Mutating an antibody Fv against Shewanella dihydroorotate dehydrogenase

The surface covered by this antibody was a stretch of beta strands and adjoining loops, where aromatic rings and an aliphatic side chain lay among arginines and acidic residues. It belongs to dihydroorotate dehydrogenase from Shewanella, of which the sequence here may be a single domain. All structures and outcomes were computed, and none was confirmed by experiment.

Target: MNTYGADWPEGAVIEMFGKRYKIAENLGRYGAVTSLEPNDDHFSARFFWEYGSDRAVLISTPNMPDGK

Starting Fv: VH: EVQLVESGGGLVQPGGSLRLSCAASGFTSDDDFIHWVRQAPGKGLEWVASILLETGKTSYADSVKGRFTISADTSKNTAYLQMNSLRAEDTAVYYCARERPYRSGYIVELSGFDYWGQGTLVTVSS VL: DIQMTQSPSSLSASVGDRVTITCRASQSVFDDLAWYQQKPGKAPKLLIYSVSTLQSGVPSRFSGSRSGTDFTLTISSLQPEDFATYYCQQSGDSILRSTFGQGTKVEIK

In silico complex, binder last:
């Protein structure tokens, strides 16, 4: 069974709800993230990579070439 | 009702090994974390290791990393703590505990360790 | 590397007293703070999670609060069954990691 986002590495950048986050821990169907938004509030959240019709979008990973 | 029962404690020489078991009765879900927490005689609680049952993802306290391995067999509702290269300072009562995160919309919240076993005593002495 | 400093180490109190116990985190732990009660020879019992949410079955005389990185457990009117050791616990830096405070023993005066 393939689970959306379960293989995204720590340090990956994702976008969800128009905001960018860095993955701190990936626990499979969900993970812990820190906000990359300008106000630098160190927001710590844990959210599912999918919610209803919404899903996080992978922007980059620390080990992938630029342009992915 | 969830019950957790630890077993496998005992007396062991420094450098020895023991395997602890945490058998769950009642309901356990893949969503659950199982944690090991120890308490040396007369001392406070120390977190040791955790596992998320759904994925098998694990984490360890620095004091045990490389020597202890947490694992689970969800078909038996049992978690394990393999303890190798034991030292006198590992002497403690070892508890297993459950944590069930809950969903709040798209957010996952941690709920604390709501069920604990009775503990099993490990004594490391020459 | 979050440290939890719990104070006091012990206190003496009488039935009916208001008791407060404090944990200070060395850095932000957000809302990932829980409180436990432990009696001699028994496993810990969860009292409060997410700073201020009472676990099911826990009497309303227990409450939790925060100010910045300082967290407080309050027992509004101490009962005979409340003489125990209390621990705070954080999971704010990692879902899979925890740190306990060193404990506060509440004794009969």
């Amino acid at each position: 069974m393939n689970t959306y986002g379960a293989d995204w590495p720590e340090g990956a950048v994702i976008e969800m709800f128009g905001k960018r986050y860095k993955i701190a821990e990936n626990l499979g169907r969900y993970g812990a993230v820190t906000s990359l938004e300008p106000n630098d509030d160190h927001f710590s959240a844990r959210f599912f990579w999918e919610y209803g019709s919404d899903r996080a979008v992978l922007i980059s990973t620390p080990n992938m070439p630029d342009g992915k | 009702e969830v019950q957790l029962v630890e077993s496998g404690g005992g007396l062991v020489q420094p450098g020895g090994s023991l395997r602890l078991s945490c058998a769950a009765s009642g309901f356990t879900s893949d969503d659950d974390f199982i944690h090991w927490v120890r308490q040396a005689p007369g001392k406070g609680l120390e977190w040791v290791a955790s596992i998320l049952l759904e994925t098998g993802k694990t984490s360890y306290a620095d004091s045990v990393k490389g020597r202890f391995t947490i694992s689970a067999d969800t078909s038996k509702n049992t978690a394990y703590l393999q303890m190798n290269s034991l030292r006198a300072e590992d002497t403690a009562v070892y508890y297993c505990a459950r944590e069930r995160p809950y969903r709040s919309g798209y957010i996952v919240e941690l709920s604390g360790f709501d069920y604990w076993g009775q503990g099993t005593l490990v004594t490391v002495s020459s | 590397d979050i440290q939890m400093t719990q104070s006091p180490s012990s206190l003496s109190a009488s039935v009916g007293d208001r008791v407060t116990i404090t944990c200070r985190a060395s850095q932000s732990v957000f809302d990932d703070l829980a409180w436990y009660q432990q009696k001699p020879g028994k496993a810990p019992k969860l009292l409060i999670y997410s700073v201020s949410t009472l676990q099911s079955g826990v009497p309303s005389r227990f409450s939790g609060s925060r100010s910045g990185t300082d967290f407080t457990l309050t027992i509004s009117s101490l009962q005979p069954e409340d003489f125990a050791t209390y621990y705070c616990q954080q999971s704010g830096d990692s879902i899979l990691r925890s740190t306990f405070g060193q404990g506060t023993k509440v004794e009969i005066k």

Numbering runs sequentially along each chain. At the start, heavy Tyr106 and Val108 in CDR-H3 made backbone hydrogen bonds with target Phe48 and Arg46. Heavy Asp31 and Glu54 formed salt bridges with target Arg29, and light Asp32 formed one with Arg46. Side chains from both chains surrounded target Leu27.

The first mutant, heavy p.Arg100Asp + light p.Phe30Tyr, was far inferior to the starting design by the score. Heavy Arg100 in CDR-H3 had made no consistent target contact, while light Phe30 in CDR-L1 had rested on target Ser44. The mutant could not be placed reliably on the target. Reversing a charge may have disturbed CDR-H3, but the two mutations could not be separated.

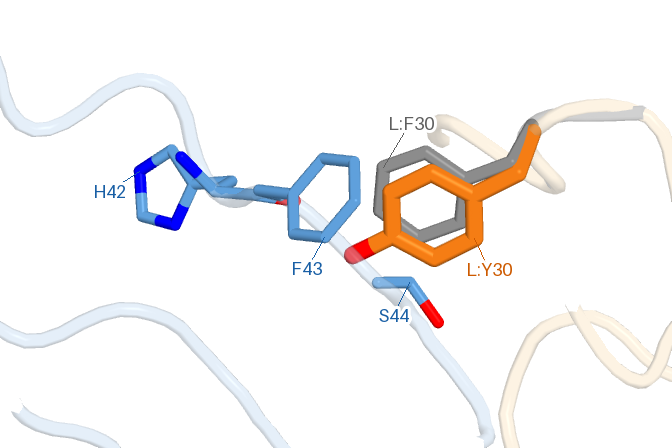
Light p.Phe30Tyr, laid onto the earlier pose, near target His42, Phe43 and Ser44, with the old side chain gray, the new orange and the target blue. The close-ups each come from a single predicted structure, whose polar contacts are dashed; the discussion ignores those that don't recur across predictions.

Heavy p.Gly105Ala left predicted binding about the same. This CDR-H3 glycine had only grazed target Tyr51, and alanine settled against it. The extra methyl group fitted without evident benefit, and the starting design was kept.

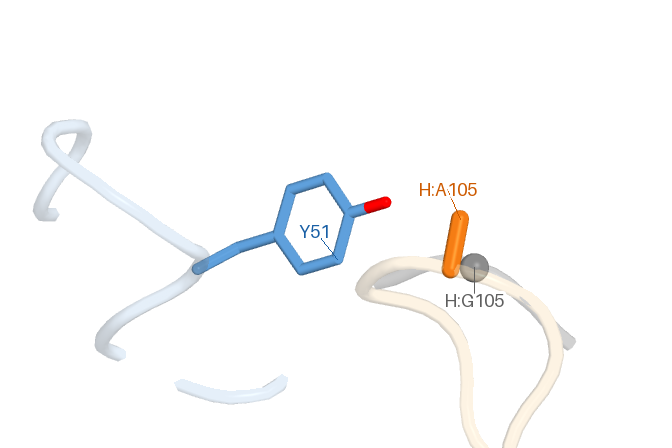
Heavy p.Gly105Ala beside target Tyr51.

Next door, heavy p.Tyr106Glu was predicted to diminish binding. Glutamate kept the tyrosine's contacts with target Phe17, Phe47 and Tyr51, and its backbone bond to Phe48. The partners being unchanged, the cost probably lay in chemistry: a carboxylate is expensive to strip of water and a poor substitute for a ring among aromatic residues.

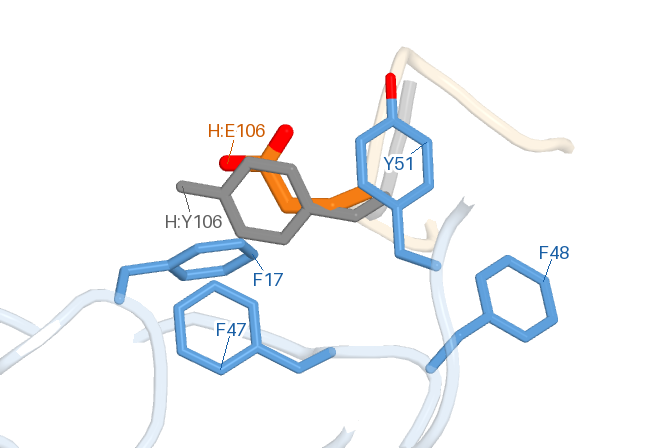
Heavy p.Tyr106Glu with target Phe17, Phe47, Phe48 and Tyr51.

With heavy p.Phe33Val, in CDR-H1, the score hardly moved. Valine gave up the ring's contact with target Leu27, and light Ile95 lost its backbone bond to target Glu25 and its packing against Ala32 and Arg46. Heavy Arg103 gained contact with target Tyr51. The ring seemed dispensable, though the contacts did not explain why so much loss was tolerated.

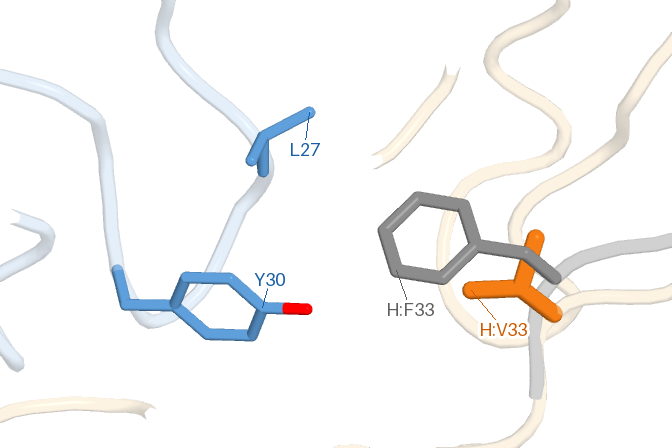
Heavy p.Phe33Val near target Leu27 and Tyr30.

Heavy p.Phe33Tyr + p.Leu110Phe proved inferior by the score. Heavy Tyr33 stayed on target Leu27 and added a hydrogen bond to Tyr30. Heavy Tyr106 reached target Met16, and light Ser91 bonded to Arg46. However, heavy Leu110 in CDR-H3 had lain against target Arg46, which phenylalanine scarcely reached. That loss may have outweighed the new bonds, although neither mutation was tested alone.

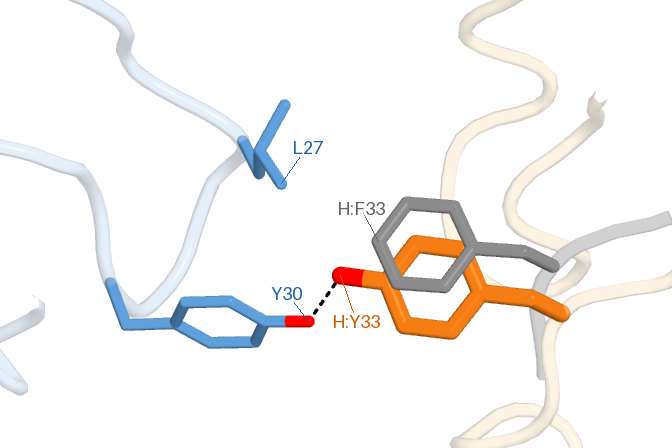
Heavy p.Phe33Tyr with target Leu27 and Tyr30.

Predicted binding also fell with heavy p.Asp31Gln + p.Thr55Leu. In CDR-H1, neutral glutamine only brushed target Arg29, where aspartate had formed a salt bridge. In CDR-H2, leucine packed against target Leu27, which threonine had merely skirted, while heavy Phe33 lost contact with it. The pair plausibly sacrificed a charge interaction just to exchange one hydrophobic contact for another.

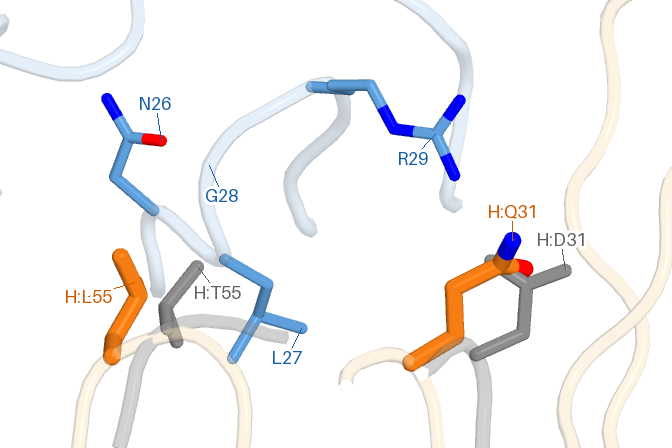
Heavy p.Asp31Gln + p.Thr55Leu around target Asn26, Leu27, Gly28 and Arg29.

Light p.Gly92Leu, in CDR-L3, came out level with the starting design. Neither glycine nor leucine held a steady contact with the target. Heavy Phe33 left target Leu27 and light Ile95 left target Ala32, apparently at little cost.

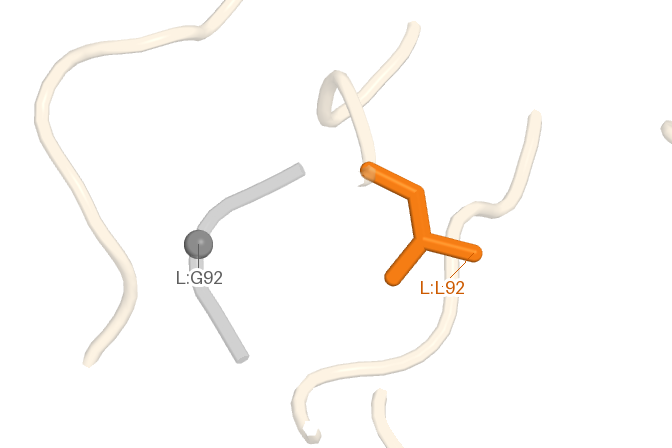
Light p.Gly92Leu, with the old binder laid onto the new pose and no target residue close enough to draw.

The combination heavy p.Glu54Arg + light p.Gly92Leu was predicted to diminish binding. Arginine in CDR-H2 still lay against target Arg29, but a salt bridge had become a meeting of like charges. Light Leu92 gained a backbone bond to target Arg46, and heavy Lys57 traded target Leu27 for salt bridges with Glu10 and Glu25. The heavy Phe33 and light Ile95 losses recurred. Since the light mutation alone had been neutral, the charge reversal was the likely cause.

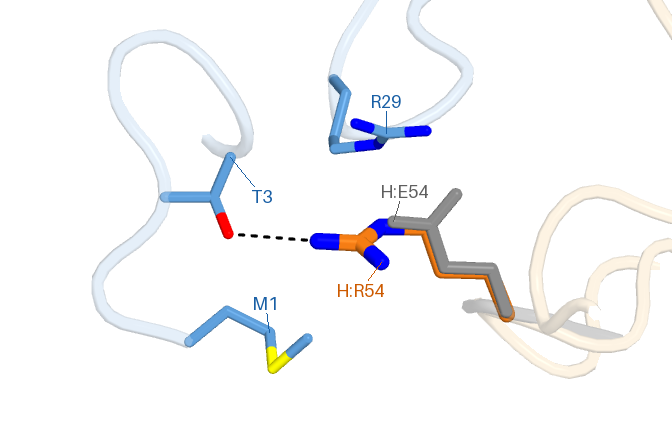
Heavy p.Glu54Arg with target Met1, Thr3 and Arg29.

Heavy p.Lys57Gly + p.Val108Ile was far inferior by the score. Heavy Lys57 in CDR-H2 had leaned on target Leu27, and heavy Val108 had fitted against target Tyr30, Arg46 and Phe48 while bonding to the Arg46 backbone. No trustworthy pose emerged for the mutant. Glycine may have loosened its loop, or isoleucine may have crowded a snug site.

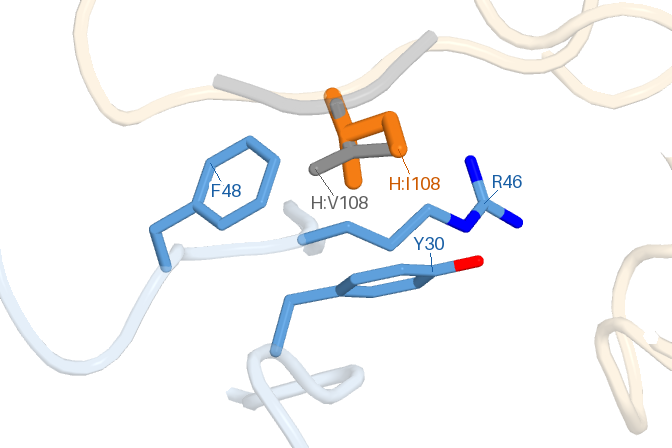
Heavy p.Val108Ile with target Tyr30, Arg46 and Phe48.

For heavy p.Leu110His, the prediction was diminished binding. Like phenylalanine earlier, histidine made only glancing contact with target Arg46. A flexible aliphatic side chain seemed to meet this arginine better than a flat ring did.

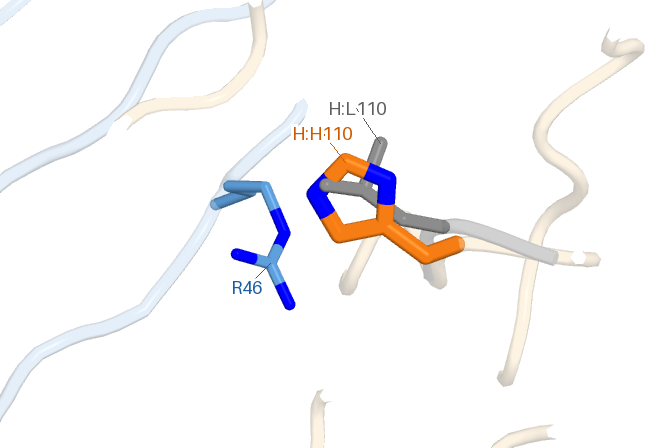
Heavy p.Leu110His beside target Arg46.

Heavy p.Glu109Ser made no appreciable difference to the score. Neither residue at this CDR-H3 position engaged the target consistently, so its charge appeared to matter little despite the nearby target Arg46.

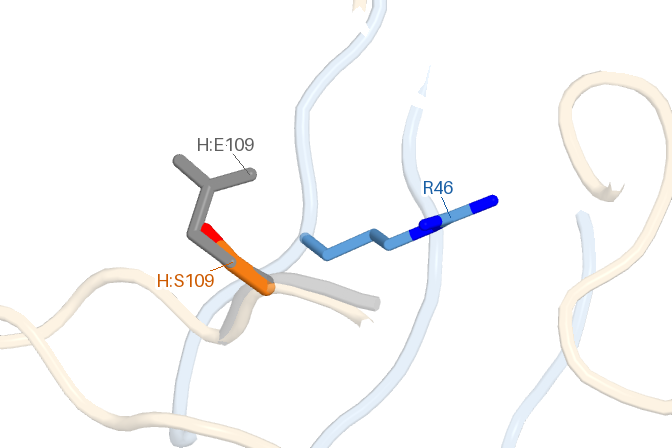
Heavy p.Glu109Ser near target Arg46.

Light p.Phe30Ala likewise left predicted binding essentially unchanged. Alanine kept only a trace of the ring's contact with target Ser44, suggesting that a large hydrophobe earned little against this small polar residue.

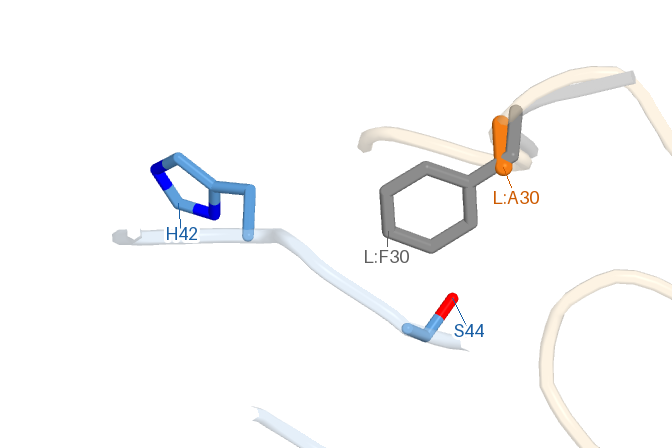
Light p.Phe30Ala with target His42 and Ser44.

Heavy p.Glu54Asn + p.Thr55Ser was inferior by the score to the starting design, still the best design so far. Asparagine lost the salt bridge and most of the packing with target Arg29, and serine lost threonine's faint touch on Leu27 and Gly28. Heavy Phe33 and light Ile95 again slipped from target Leu27 and Ala32, respectively. Although unseparated, the mutations fitted the idea that target Arg29 favors acidic partners.

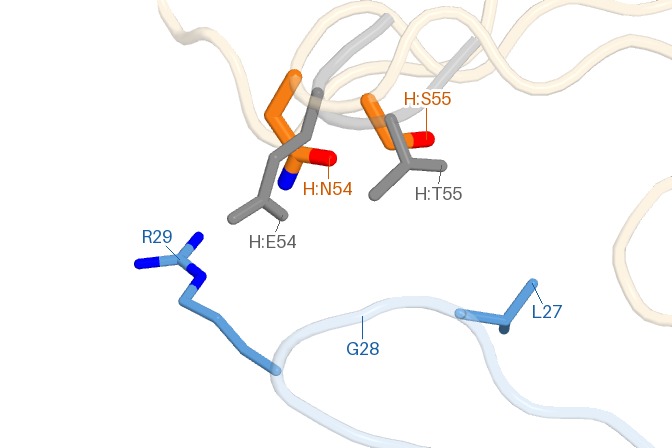
Heavy p.Glu54Asn + p.Thr55Ser near target Leu27, Gly28 and Arg29.

Light p.Val29Lys, in CDR-L1, was predicted to boost binding and became the best design so far. Valine had made no steady target contact, whereas lysine just reached target Asp41 and Phe43. Farther off, heavy Arg103 gained a hydrogen bond to the target Glu50 backbone, and heavy Tyr106 met target Met16. Attraction to the aspartate may have helped, but no salt bridge appeared, so the benefit may have come from a subtly different seating.

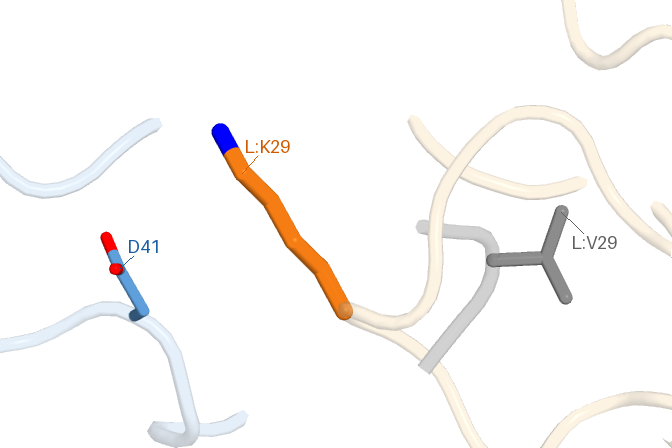
Light p.Val29Lys near target Asp41, with the old binder laid onto the new pose.

Against that design, light p.Gly92Ser + p.Leu96Gln was inferior by the score. In CDR-L3, Gly92 had by then acquired a backbone bond to target Arg46, and Leu96 one to target Glu25. Both disappeared, although glutamine still lay against target Leu27. Heavy Arg103 lost its bond to target Glu50, while heavy Lys57 gained one to the target Asn26 backbone. The lost bonds, or a polar amide beside a leucine, could account for the decline.

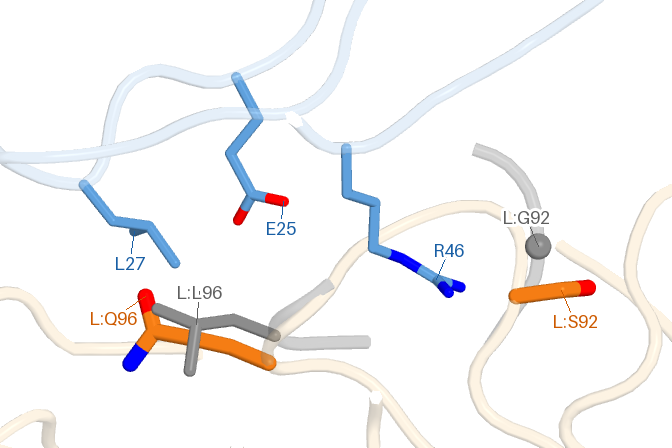
Light p.Gly92Ser + p.Leu96Gln with target Glu25, Leu27 and Arg46.

Heavy p.Pro101Val + p.Tyr102Gly was superior by the score, and both mutations were carried forward with light Lys29. In CDR-H3, proline had only grazed target Tyr30, whereas valine packed against both Tyr30 and Phe48. Glycine brushed target Phe48, replacing a tyrosine with no steady contact. Heavy Asp30 gained a backbone bond to target Arg29, and heavy Leu110 left target Arg46. Together, the mutations may have freed the loop to seat a hydrophobe against the rings.

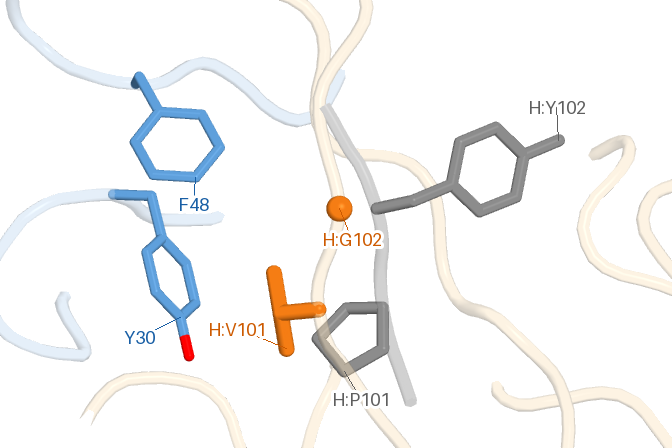
Heavy p.Pro101Val + p.Tyr102Gly with target Tyr30 and Phe48.

Added to that design, heavy p.Tyr106Phe + light p.Ile95Met was predicted to boost binding further and was kept. Phenylalanine retained target Met16, Phe17 and the backbone bond to Phe48, and exchanged Phe47 for Trp49, Glu50, Tyr51 and Asp54. Methionine in CDR-L3 preserved isoleucine's bond to target Glu25 and its packing with Leu27, Tyr30, Gly31 and Arg46, losing Ala32. Heavy Asp30 lost its bond to target Arg29, heavy Phe33 left Leu27, and light Asp32 kept its salt bridge but packed less against Arg46. Shedding the hydroxyl may have let the ring settle better, but methionine's share remained unknown.

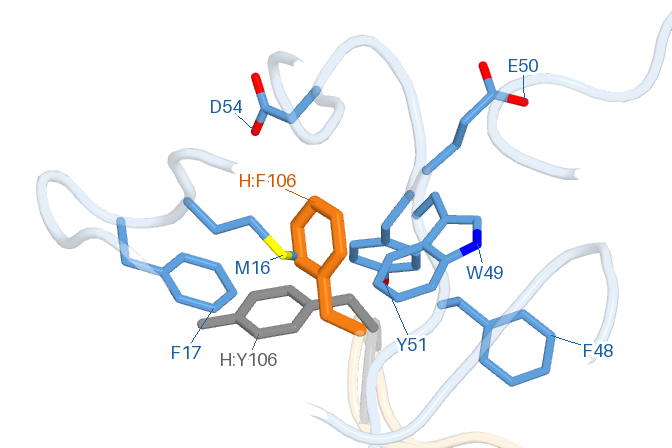
Heavy p.Tyr106Phe with target Met16, Phe17, Phe48, Trp49, Glu50, Tyr51 and Asp54.

The overall best design thus carried heavy p.Pro101Val + p.Tyr102Gly + p.Tyr106Phe and light p.Val29Lys + p.Ile95Met. It was far superior to the start by the score, with a confidently predicted interface.

Final Fv: VH: EVQLVESGGGLVQPGGSLRLSCAASGFTSDDDFIHWVRQAPGKGLEWVASILLETGKTSYADSVKGRFTISADTSKNTAYLQMNSLRAEDTAVYYCARERVGRSGFIVELSGFDYWGQGTLVTVSS VL: DIQMTQSPSSLSASVGDRVTITCRASQSKFDDLAWYQQKPGKAPKLLIYSVSTLQSGVPSRFSGSRSGTDFTLTISSLQPEDFATYYCQQSGDSMLRSTFGQGTKVEIK

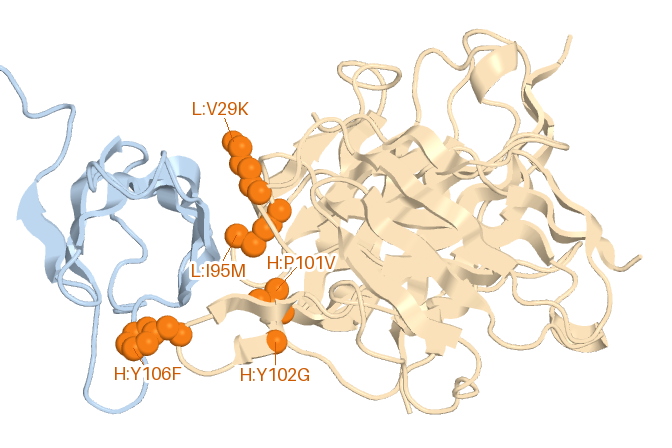
The final complex, target pale blue and binder pale orange, with side chains that differ from the start as orange spheres.

The predictions favored a CDR-H3 that paired its backbone with target Arg46 and Phe48 and covered the surrounding aromatics with nonpolar side chains: a ring at heavy 106 and valines at heavy 101 and 108, with glycine at 102. They favored acids at heavy 31 and 54 facing target Arg29, and retained light Asp32 against target Arg46. Methionine and leucine at light 95 and 96 covered target Leu27, helped by heavy Leu52 and Lys57, and lysine was preferred to valine at light 29. Heavy 33, 105 and 109 and light 30 each tolerated a substitution without gain. The predictions argued against an acid at heavy 106, a positive or neutral replacement for the acids facing Arg29, and a ring at heavy 110. Changes at heavy 57, 100 and 108 warranted caution, though they were only tested in pairs.